The target is a bacterial DUF2267 domain-containing protein.

Target sequence: MANIREEQGEAGERRGATPSLKEQRSESHAASTYAVFLKDLEANAGVVRDLAEKATQSVLCLLEQRLMDTEAKHLEAQLPRKVTDMLKRCPRHEGKVARKYKLEQFLAVVAEELDTTPNEAERLARAVFTTVRNHISEGEADDVMGQLPADLRSLWVPEA

Starting minibinder: QRPIDRETLERFQRRALRLIREFGIESPESIRDLAGFLFEQRQADHGPEALERFLAAVAAAAQ

Backbone model:
């Protein structure tokens, strides 16, 4: 029993726009893993979805500027696809050379992009990093930590 | 190169100045470094002239 309908090659019927079942399940999985990630961040930071999304993008774009390309790819491989999709618009993906930066520069960018204070930016950055660590392997978390300078590492590790 | 909307640029300048003050940054070199970093992160590519105008405006207002 052939369940595949063949297009007859008519000019108006060449659309294969309907996603296959495999594509539908892949999109459903990507949406589900993304929703779990953001729900966890919303809980960790006490923020609504829109701010959770903006904080994720802002903080992770900056984090990846401090990582070697191979490490950034390893990290992204363990994150929800919709998170990595938002990172494609980061400065490093637009050909800009990543600059080394200090913790205060990091917090200033996050605060500016989220239109908030440096203290709130630090709180949100820690919440994003906690959420990321909860969604990647311990080995990957150790690899990220090893590439961070001491001041940024203080945001990545849990407070004692 | 895309020119920055004036209203958007003025708002960005105000936020940058507030952050400079909140971090207690006083030296002109440090102000320029922070403002430059903020500009680079926010905008994909507005060209070196837009950046220099932004840095000059922040420096003047920070005095």
């Amino acid at each position: 029993m052939a369940n595949i309908r063949e297009e007859q090659g008519e000019a108006g019927e060449r659309r294969g726009a309907t996603p296959s079942l495999k594509e539908q399940r892949s999109e459903s999985h990507a949406a589900s893993t993304y929703a779990v990630f953001l729900k966890d961040l919303e809980a960790n930071a006490g923020v609504v979805r829109d701010l959770a999304e903006k904080a994720t993008q802002s903080v992770l774009c900056l984090l990846e500027q401090r990582l070697m390309d191979t490490e950034a790819k390893h990290l992204e491989a363990q994150l929800p696809r919709k998170v990595t999709d938002m990172l494609k618009r980061c400065p490093r993906h637009e050909g800009k050379v990543a600059r080394k930066y200090k913790l205060e520069q990091f917090l200033a960018v996050v605060a500016e992009e989220l239109d908030t204070t440096p203290n709130e930016a630090e709180r949100l950055a820690r919440a994003v990093f906690t959420t990321v660590r909860n969604h990647i392997s311990e080995g990957e978390a150790d690899d990220v930590m090893g590439q961070l300078p001491a001041d940024l590492r203080s945001l990545w590790v849990p407070e004692a | 190169q895309r020119p920055i909307d004036r209203e958007t640029l003025e708002r960005f300048q105000r936020r940058a100045l507030r952050l400079i003050r909140e971090f207690g940054i006083e030296s002109p070199e440090s102000i320029r470094d922070l403002a430059g970093f903020l500009f680079e992160q926010r905008q994909a590519d507005h060209g070196p002239e837009a950046l220099e105008r932004f840095l000059a405006a922040v420096a003047a207002a920070a005095q």

All structures here are computed, and so is every verdict on whether an edit strengthens, weakens or preserves binding.

The first mutant carries the binder edits E22R, F23T, I25M and A44R. In summary, it is a large predicted setback against the reference, meaning the best design so far, here the starting one. F23, on the binder's first helix, rests against target E104, L107, A108 and P118, and its neighbor E22 also meets P118. Loop residue I25 only grazes target E104, and A44 has no stable partner. The mutant cannot be placed reliably. Threonine may be too small and polar to replace the ring, but the edits cannot be separated.

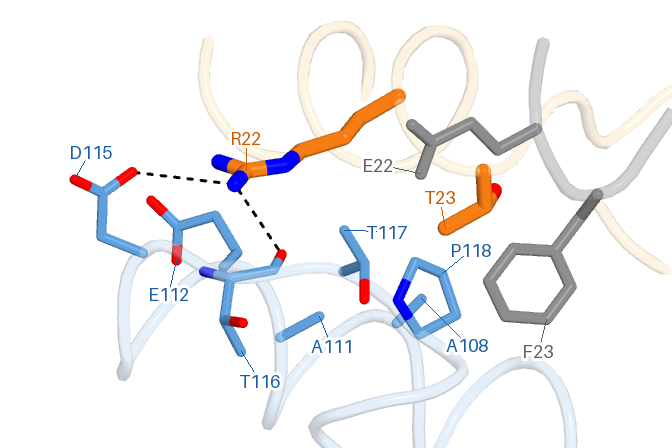
F23T and E22R near target A108, A111, E112 and P118, with old side chains in gray, new ones in orange and target residues in blue. These views use one predicted model apiece and draw its polar contacts as dashes; a bond that most other predictions lack is treated as absent in the text.

Grafting F23H and Q41V onto the reference is predicted to loosen its grip sharply, and no dependable binding mode emerges. Histidine brings a polar ring to the mostly nonpolar patch that F23 covers. On the binder's second helix, valine cannot reproduce the hydrogen bond from Q41 to target Q65. Either change could be responsible.

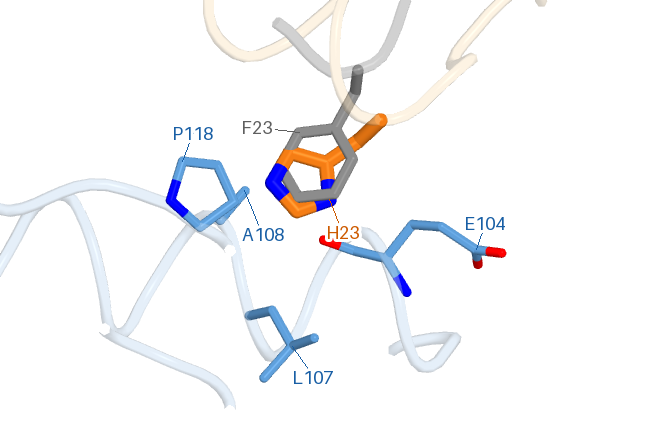
F23H beside target E104, L107, A108 and P118.

Under L34A and A44M, the modelled interface becomes stronger. L34, on the second helix, lies against target Q105 and A108, whereas alanine only brushes Q105. Position 44 makes no lasting contact with either side chain. Elsewhere, binder Q43 picks up target P91, while binder L19 lets go of target A108 and P118. A smaller residue at 34 may let the helix settle differently, though the contacts offer no clear explanation. This mutant becomes the reference.

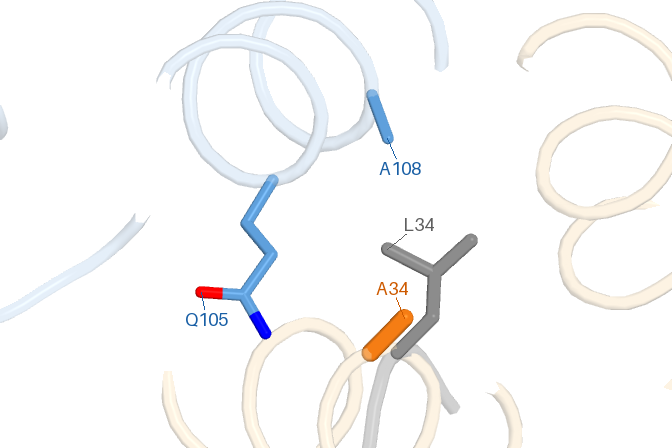
L34A beside target Q105 and A108.

The outcome of F23L is a predicted gain in binding. Leucine keeps the ring's contacts with target L107, A108 and P118 and gives up E104. Binder L19 regains target P118, and a backbone hydrogen bond appears between binder D33 and target Q105. The inference is that a smaller, still hydrophobic side chain covers this patch while letting both helices seat better. F23L is carried forward.

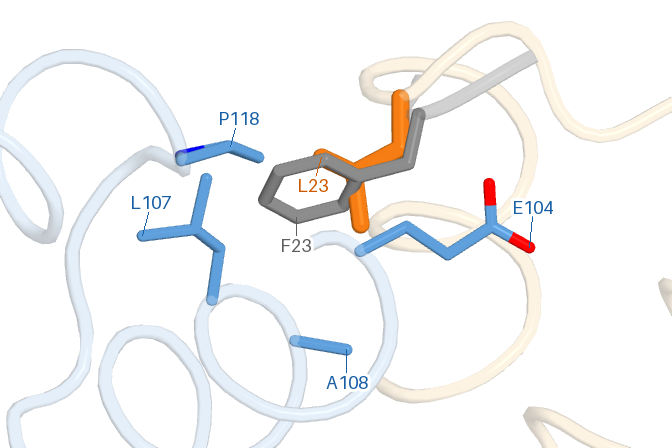
F23L among target E104, L107, A108 and P118.

Summary for Q41S: a predicted setback. In the reference, Q41 touches target L62 and V109 and hydrogen-bonds to Q65. Serine retains only V109, and binder L19 also loses target A111. Serine is polar too, but it appears too short to reach the partners that glutamine does. Q41 stays.

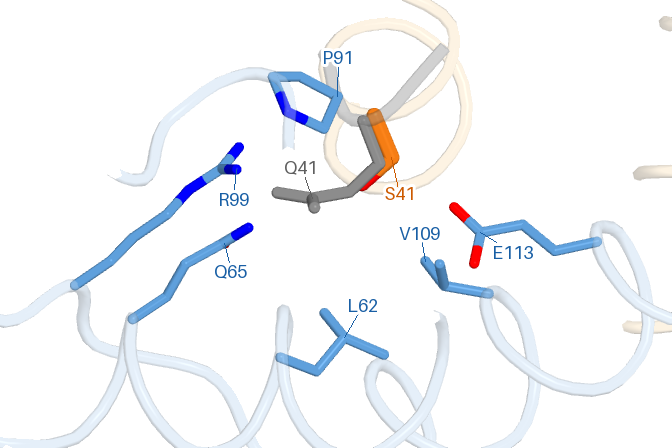
Q41S with target L62, Q65 and V109 among the surrounding residues.

Grafting I25R and P28A onto the reference greatly weakens its predicted grip, leaving the complex without a trustworthy structure. I25 leans on target E104 from the loop, while P28, on the second helix, has no persistent target contact. Arginine might be expected to pair with that glutamate, but no benefit shows. Losing the hydrophobic isoleucine, or the proline's restraint on the backbone, could disturb how the helices are arranged.

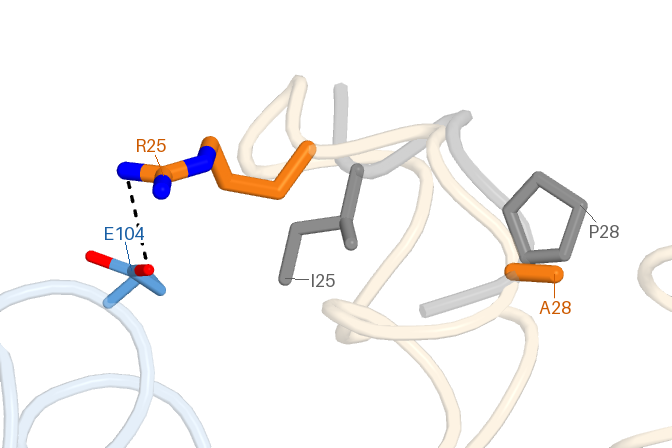
I25R and P28A, shown with target E104.

Under R15K and L23I, the computed interface becomes neither stronger nor weaker. On the first helix, lysine preserves R15's salt bridge to target E112 and its hydrogen bond to that residue's backbone, and adds a salt bridge to D115. Isoleucine holds leucine's target partners, L107, A108 and P118, and adds E104. Both edits conserve the chemistry, and the extra contacts bring no net advantage. The reference is unchanged.

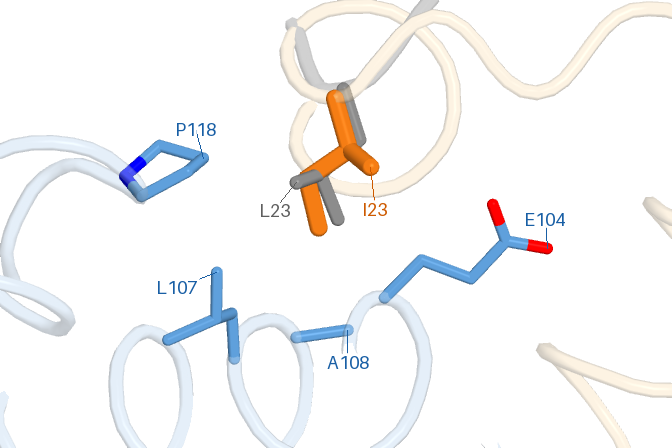
L23I among target E104, L107, A108 and P118.

The outcome of F12L, L19T, E22D and D33Q is a large predicted loss of binding. At binder position 12, leucine drops the ring's contact with target E112. L19 spans target A111, E112 and P118, but threonine reaches only A108. D22 still meets target P118, and Q33 keeps the backbone hydrogen bond to target Q105. Thinner hydrophobic packing along the first helix is the likeliest cause, though no edit is isolated.

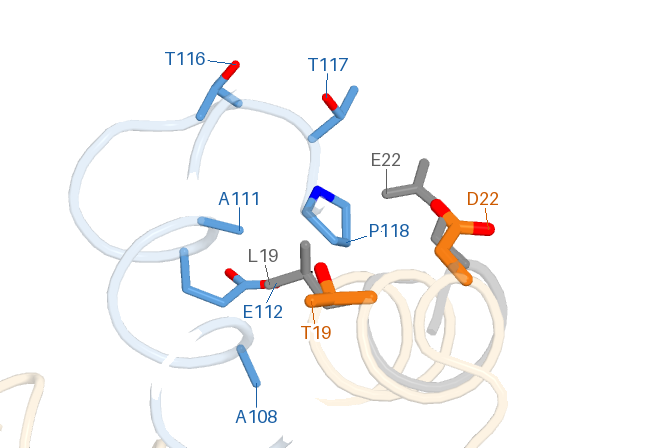
L19T and E22D near target A108, A111, E112 and P118.

Summary for L23F and Q43K: a setback in predicted binding. The restored phenylalanine adds target E104 to the patch that leucine already covers. On the second helix, Q43 rests on target P91, whereas lysine merely skims target R89, a like charge. The result agrees with the earlier preference for leucine at 23, although Q43K may contribute. Neither edit is kept.

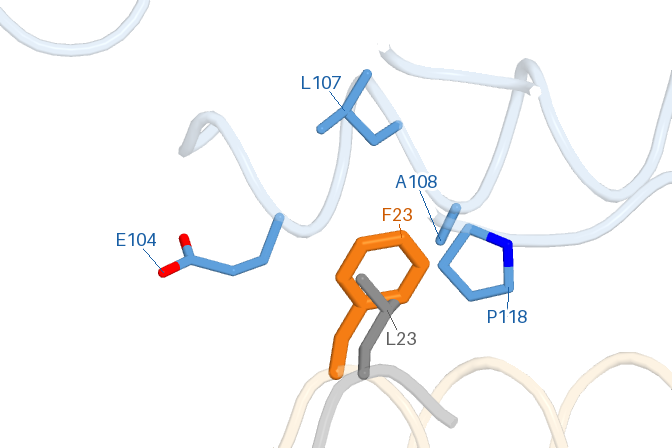
L23F among target E104, L107, A108 and P118.

Grafting F37Y onto the reference is expected to loosen its grip severely. F37 projects from the second helix into a site formed by target L62, R99, Y101, Q105 and V109. Tyrosine keeps most of these, loses R99 and gains a hydrogen bond to target Q65. Since the only chemical difference is a hydroxyl, the site seems to have little tolerance for added length or polarity, even when a hydrogen bond forms. F37 stays.

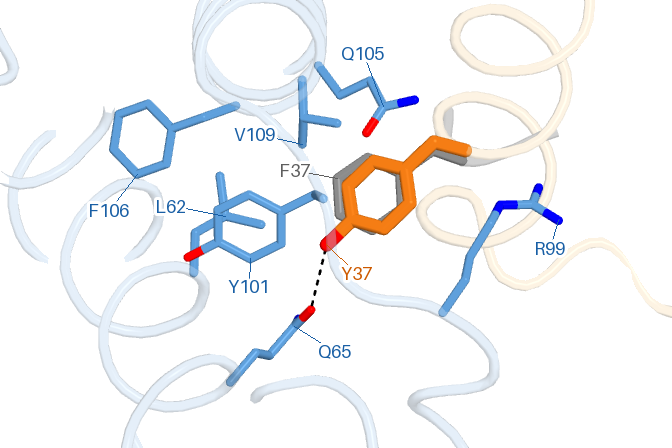
F37Y with target L62, Q65, R99, Y101, Q105 and V109.

Under S30R, F37Q, E40D and R42Y, the predicted interface becomes much weaker, with no credible docked arrangement. S30 only lightly meets target E104, but the other positions do more. F37Q removes the ring from its site, E40D shortens the side chain that forms a salt bridge with target R99, and R42Y removes the charge that pairs with target E112. The blame could be shared along the second helix.

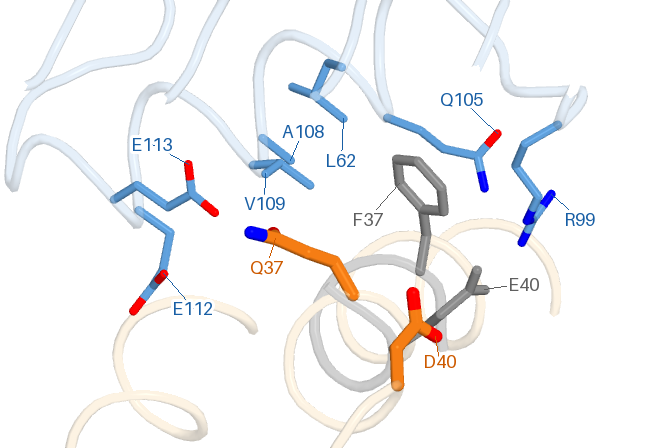
F37Q and E40D, laid onto the reference's pose, near target L62, R99, Q105 and V109.

The outcome of E22V, I25K, E40Q and R42G is a steep loss of computed binding, and the mutant's position on the target is uncertain. The edits replace the binder residues touching target P118 and E104, and remove the charges that pair with target R99 and E112. Glycine also tends to destabilize a helix. The lost salt bridges are plausible causes, but their share is unknown.

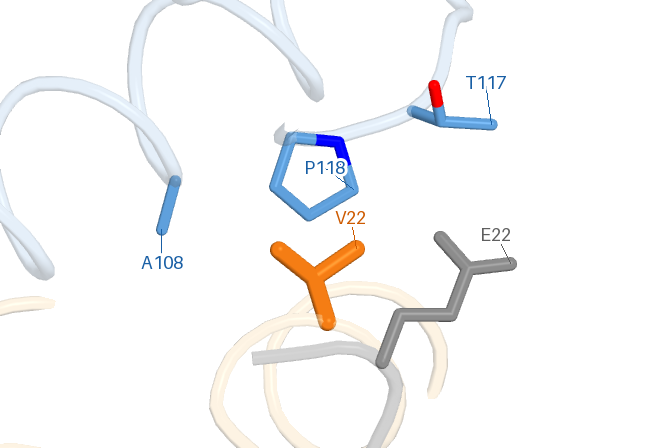
E22V near target A108, T117 and P118.

Summary for I25V, R42K, Q43L and M44A: a predicted improvement. Valine maintains the loop's contact with target E104, which binder L23 now touches too. R42 forms a salt bridge with target E112, while lysine lies against both E112 and E113 and pairs with the latter. L43 gives up target P91, and position 44 remains unengaged. Lysine may suit this acidic pair better, but no edit can take the credit alone. All are carried forward, so position 44 returns to alanine.

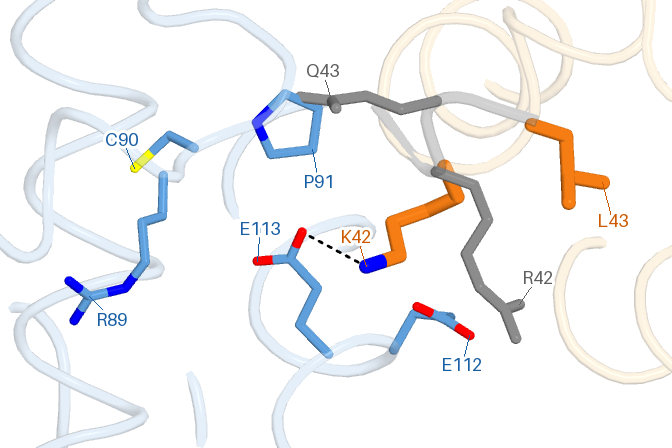
R42K and Q43L near target R89, P91, E112 and E113.

Grafting L38K onto the new reference drastically loosens its modelled grip, and no convincing complex forms. L38, next to F37 on the second helix, sits against target A108, V109 and E112. Although that glutamate could offer lysine a partner, the alanine and valine make a nonpolar surface, and burying a charge there is probably costly. L38 stays.

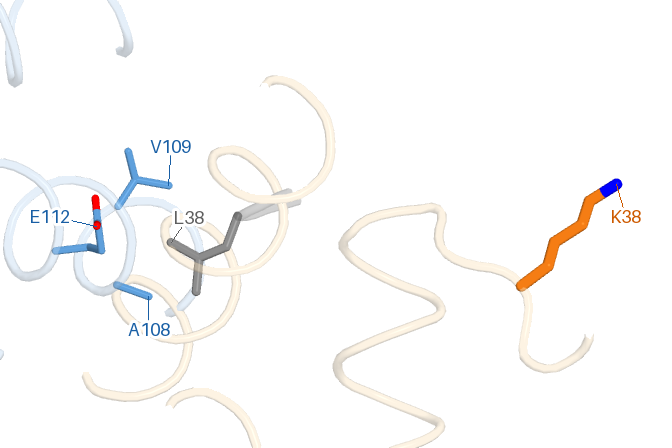
L38K, laid onto the reference's pose, beside target A108, V109 and E112.

Under F37Q and E40D, the interface is predicted to become far weaker, again without a reliable placement. This pair is therefore damaging even without the earlier S30R and R42Y. Glutamine cannot supply the ring's broad nonpolar face to target L62, Y101 and V109, and aspartate may fall short of target R99. The sensitivity seen with tyrosine points toward position 37, though E40D is never tested alone.

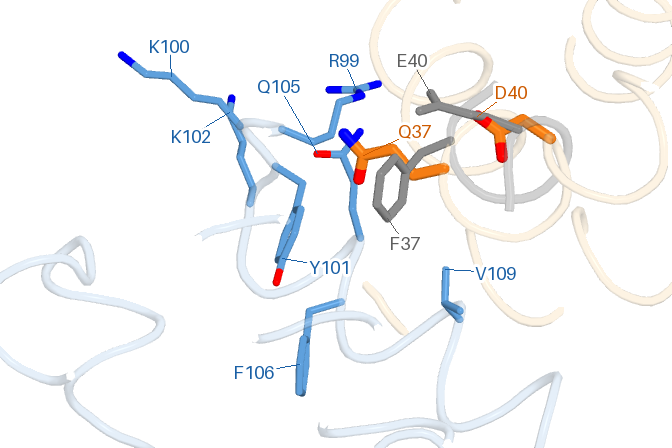
F37Q and E40D, laid onto the reference's pose, near target R99, Y101, Q105 and V109.

The outcome of F12L and F37W is a major loss of predicted binding. This time L12 still touches target E112, and binder K42 gains a salt bridge to it. Tryptophan keeps target L62, R99, Y101 and Q105 but loses V109. The larger ring may not seat as phenylalanine does. However, F12L appears only in mutants that fare badly, so it cannot be cleared.

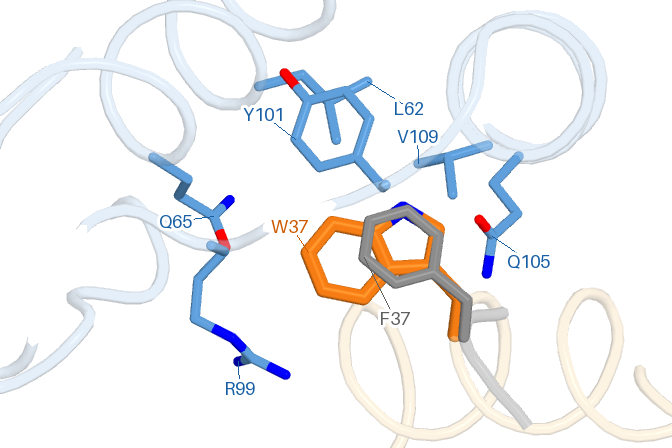
F37W with target L62, Q65, R99, Y101, Q105 and V109.

Summary for L23P: a large computed setback, with no well-defined bound structure. L23 covers target E104, L107, A108 and P118. Proline lacks leucine's reach and the backbone hydrogen-bond donor that a helix needs, so it probably both exposes the patch and distorts the end of the first helix. The edit is dropped.

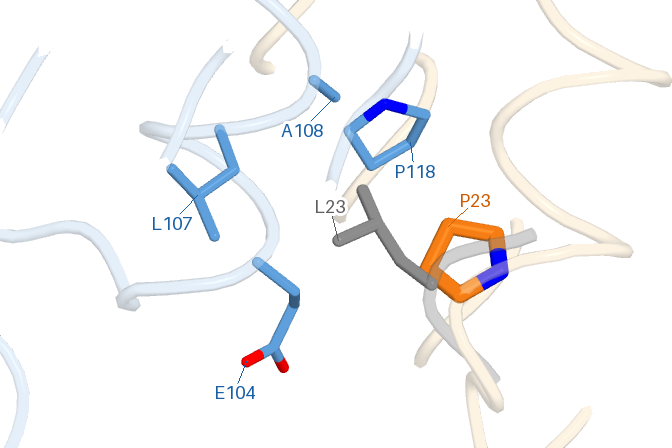
L23P, laid onto the reference's pose, among target E104, L107, A108 and P118.

The best design overall carries F23L, I25V, L34A, R42K and Q43L. It is predicted to bind far better than the starting design, and its interface is modelled with confidence.

Final minibinder: QRPIDRETLERFQRRALRLIRELGVESPESIRDAAGFLFEQKLADHGPEALERFLAAVAAAAQ

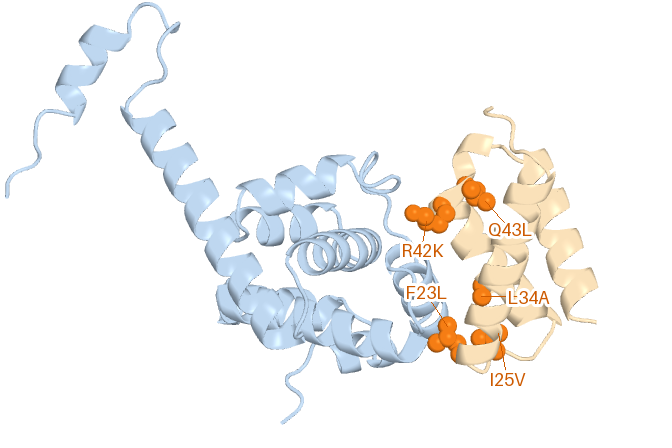
The whole final complex, with the target in pale blue, the binder in pale orange and side chains that differ from the start as orange spheres.

The predictions favor a binder that covers the target's helical surface from E104 to E113 with closely fitted hydrophobic side chains. The central binder positions are phenylalanine at 37, against target L62, Y101 and V109, leucine at 38, against target A108 and V109, and a medium-sized aliphatic residue at 23, against target L107, A108 and P118. Leucine beats phenylalanine at 23, and isoleucine looks comparable alongside R15K. Binder F12, L19 and V25 extend the packing, and alanine suffices at 34.

Around this core, the models favor glutamine at binder position 41, long enough to hydrogen-bond to target Q65. They also favor complementary charges, though that evidence comes from combined edits: positive residues at binder 15 and 42 for target E112 and E113, and glutamate at 40 for target R99.

The clearest things to avoid are tyrosine at 37, lysine at 38, proline at 23 and serine at 41. Polar residues at 19 or 23, positive charges at 25, and glutamine or tryptophan at 37 are also suspect, although each is seen only with other edits. Throughout these predictions, an added contact or hydrogen bond is no guarantee of better binding.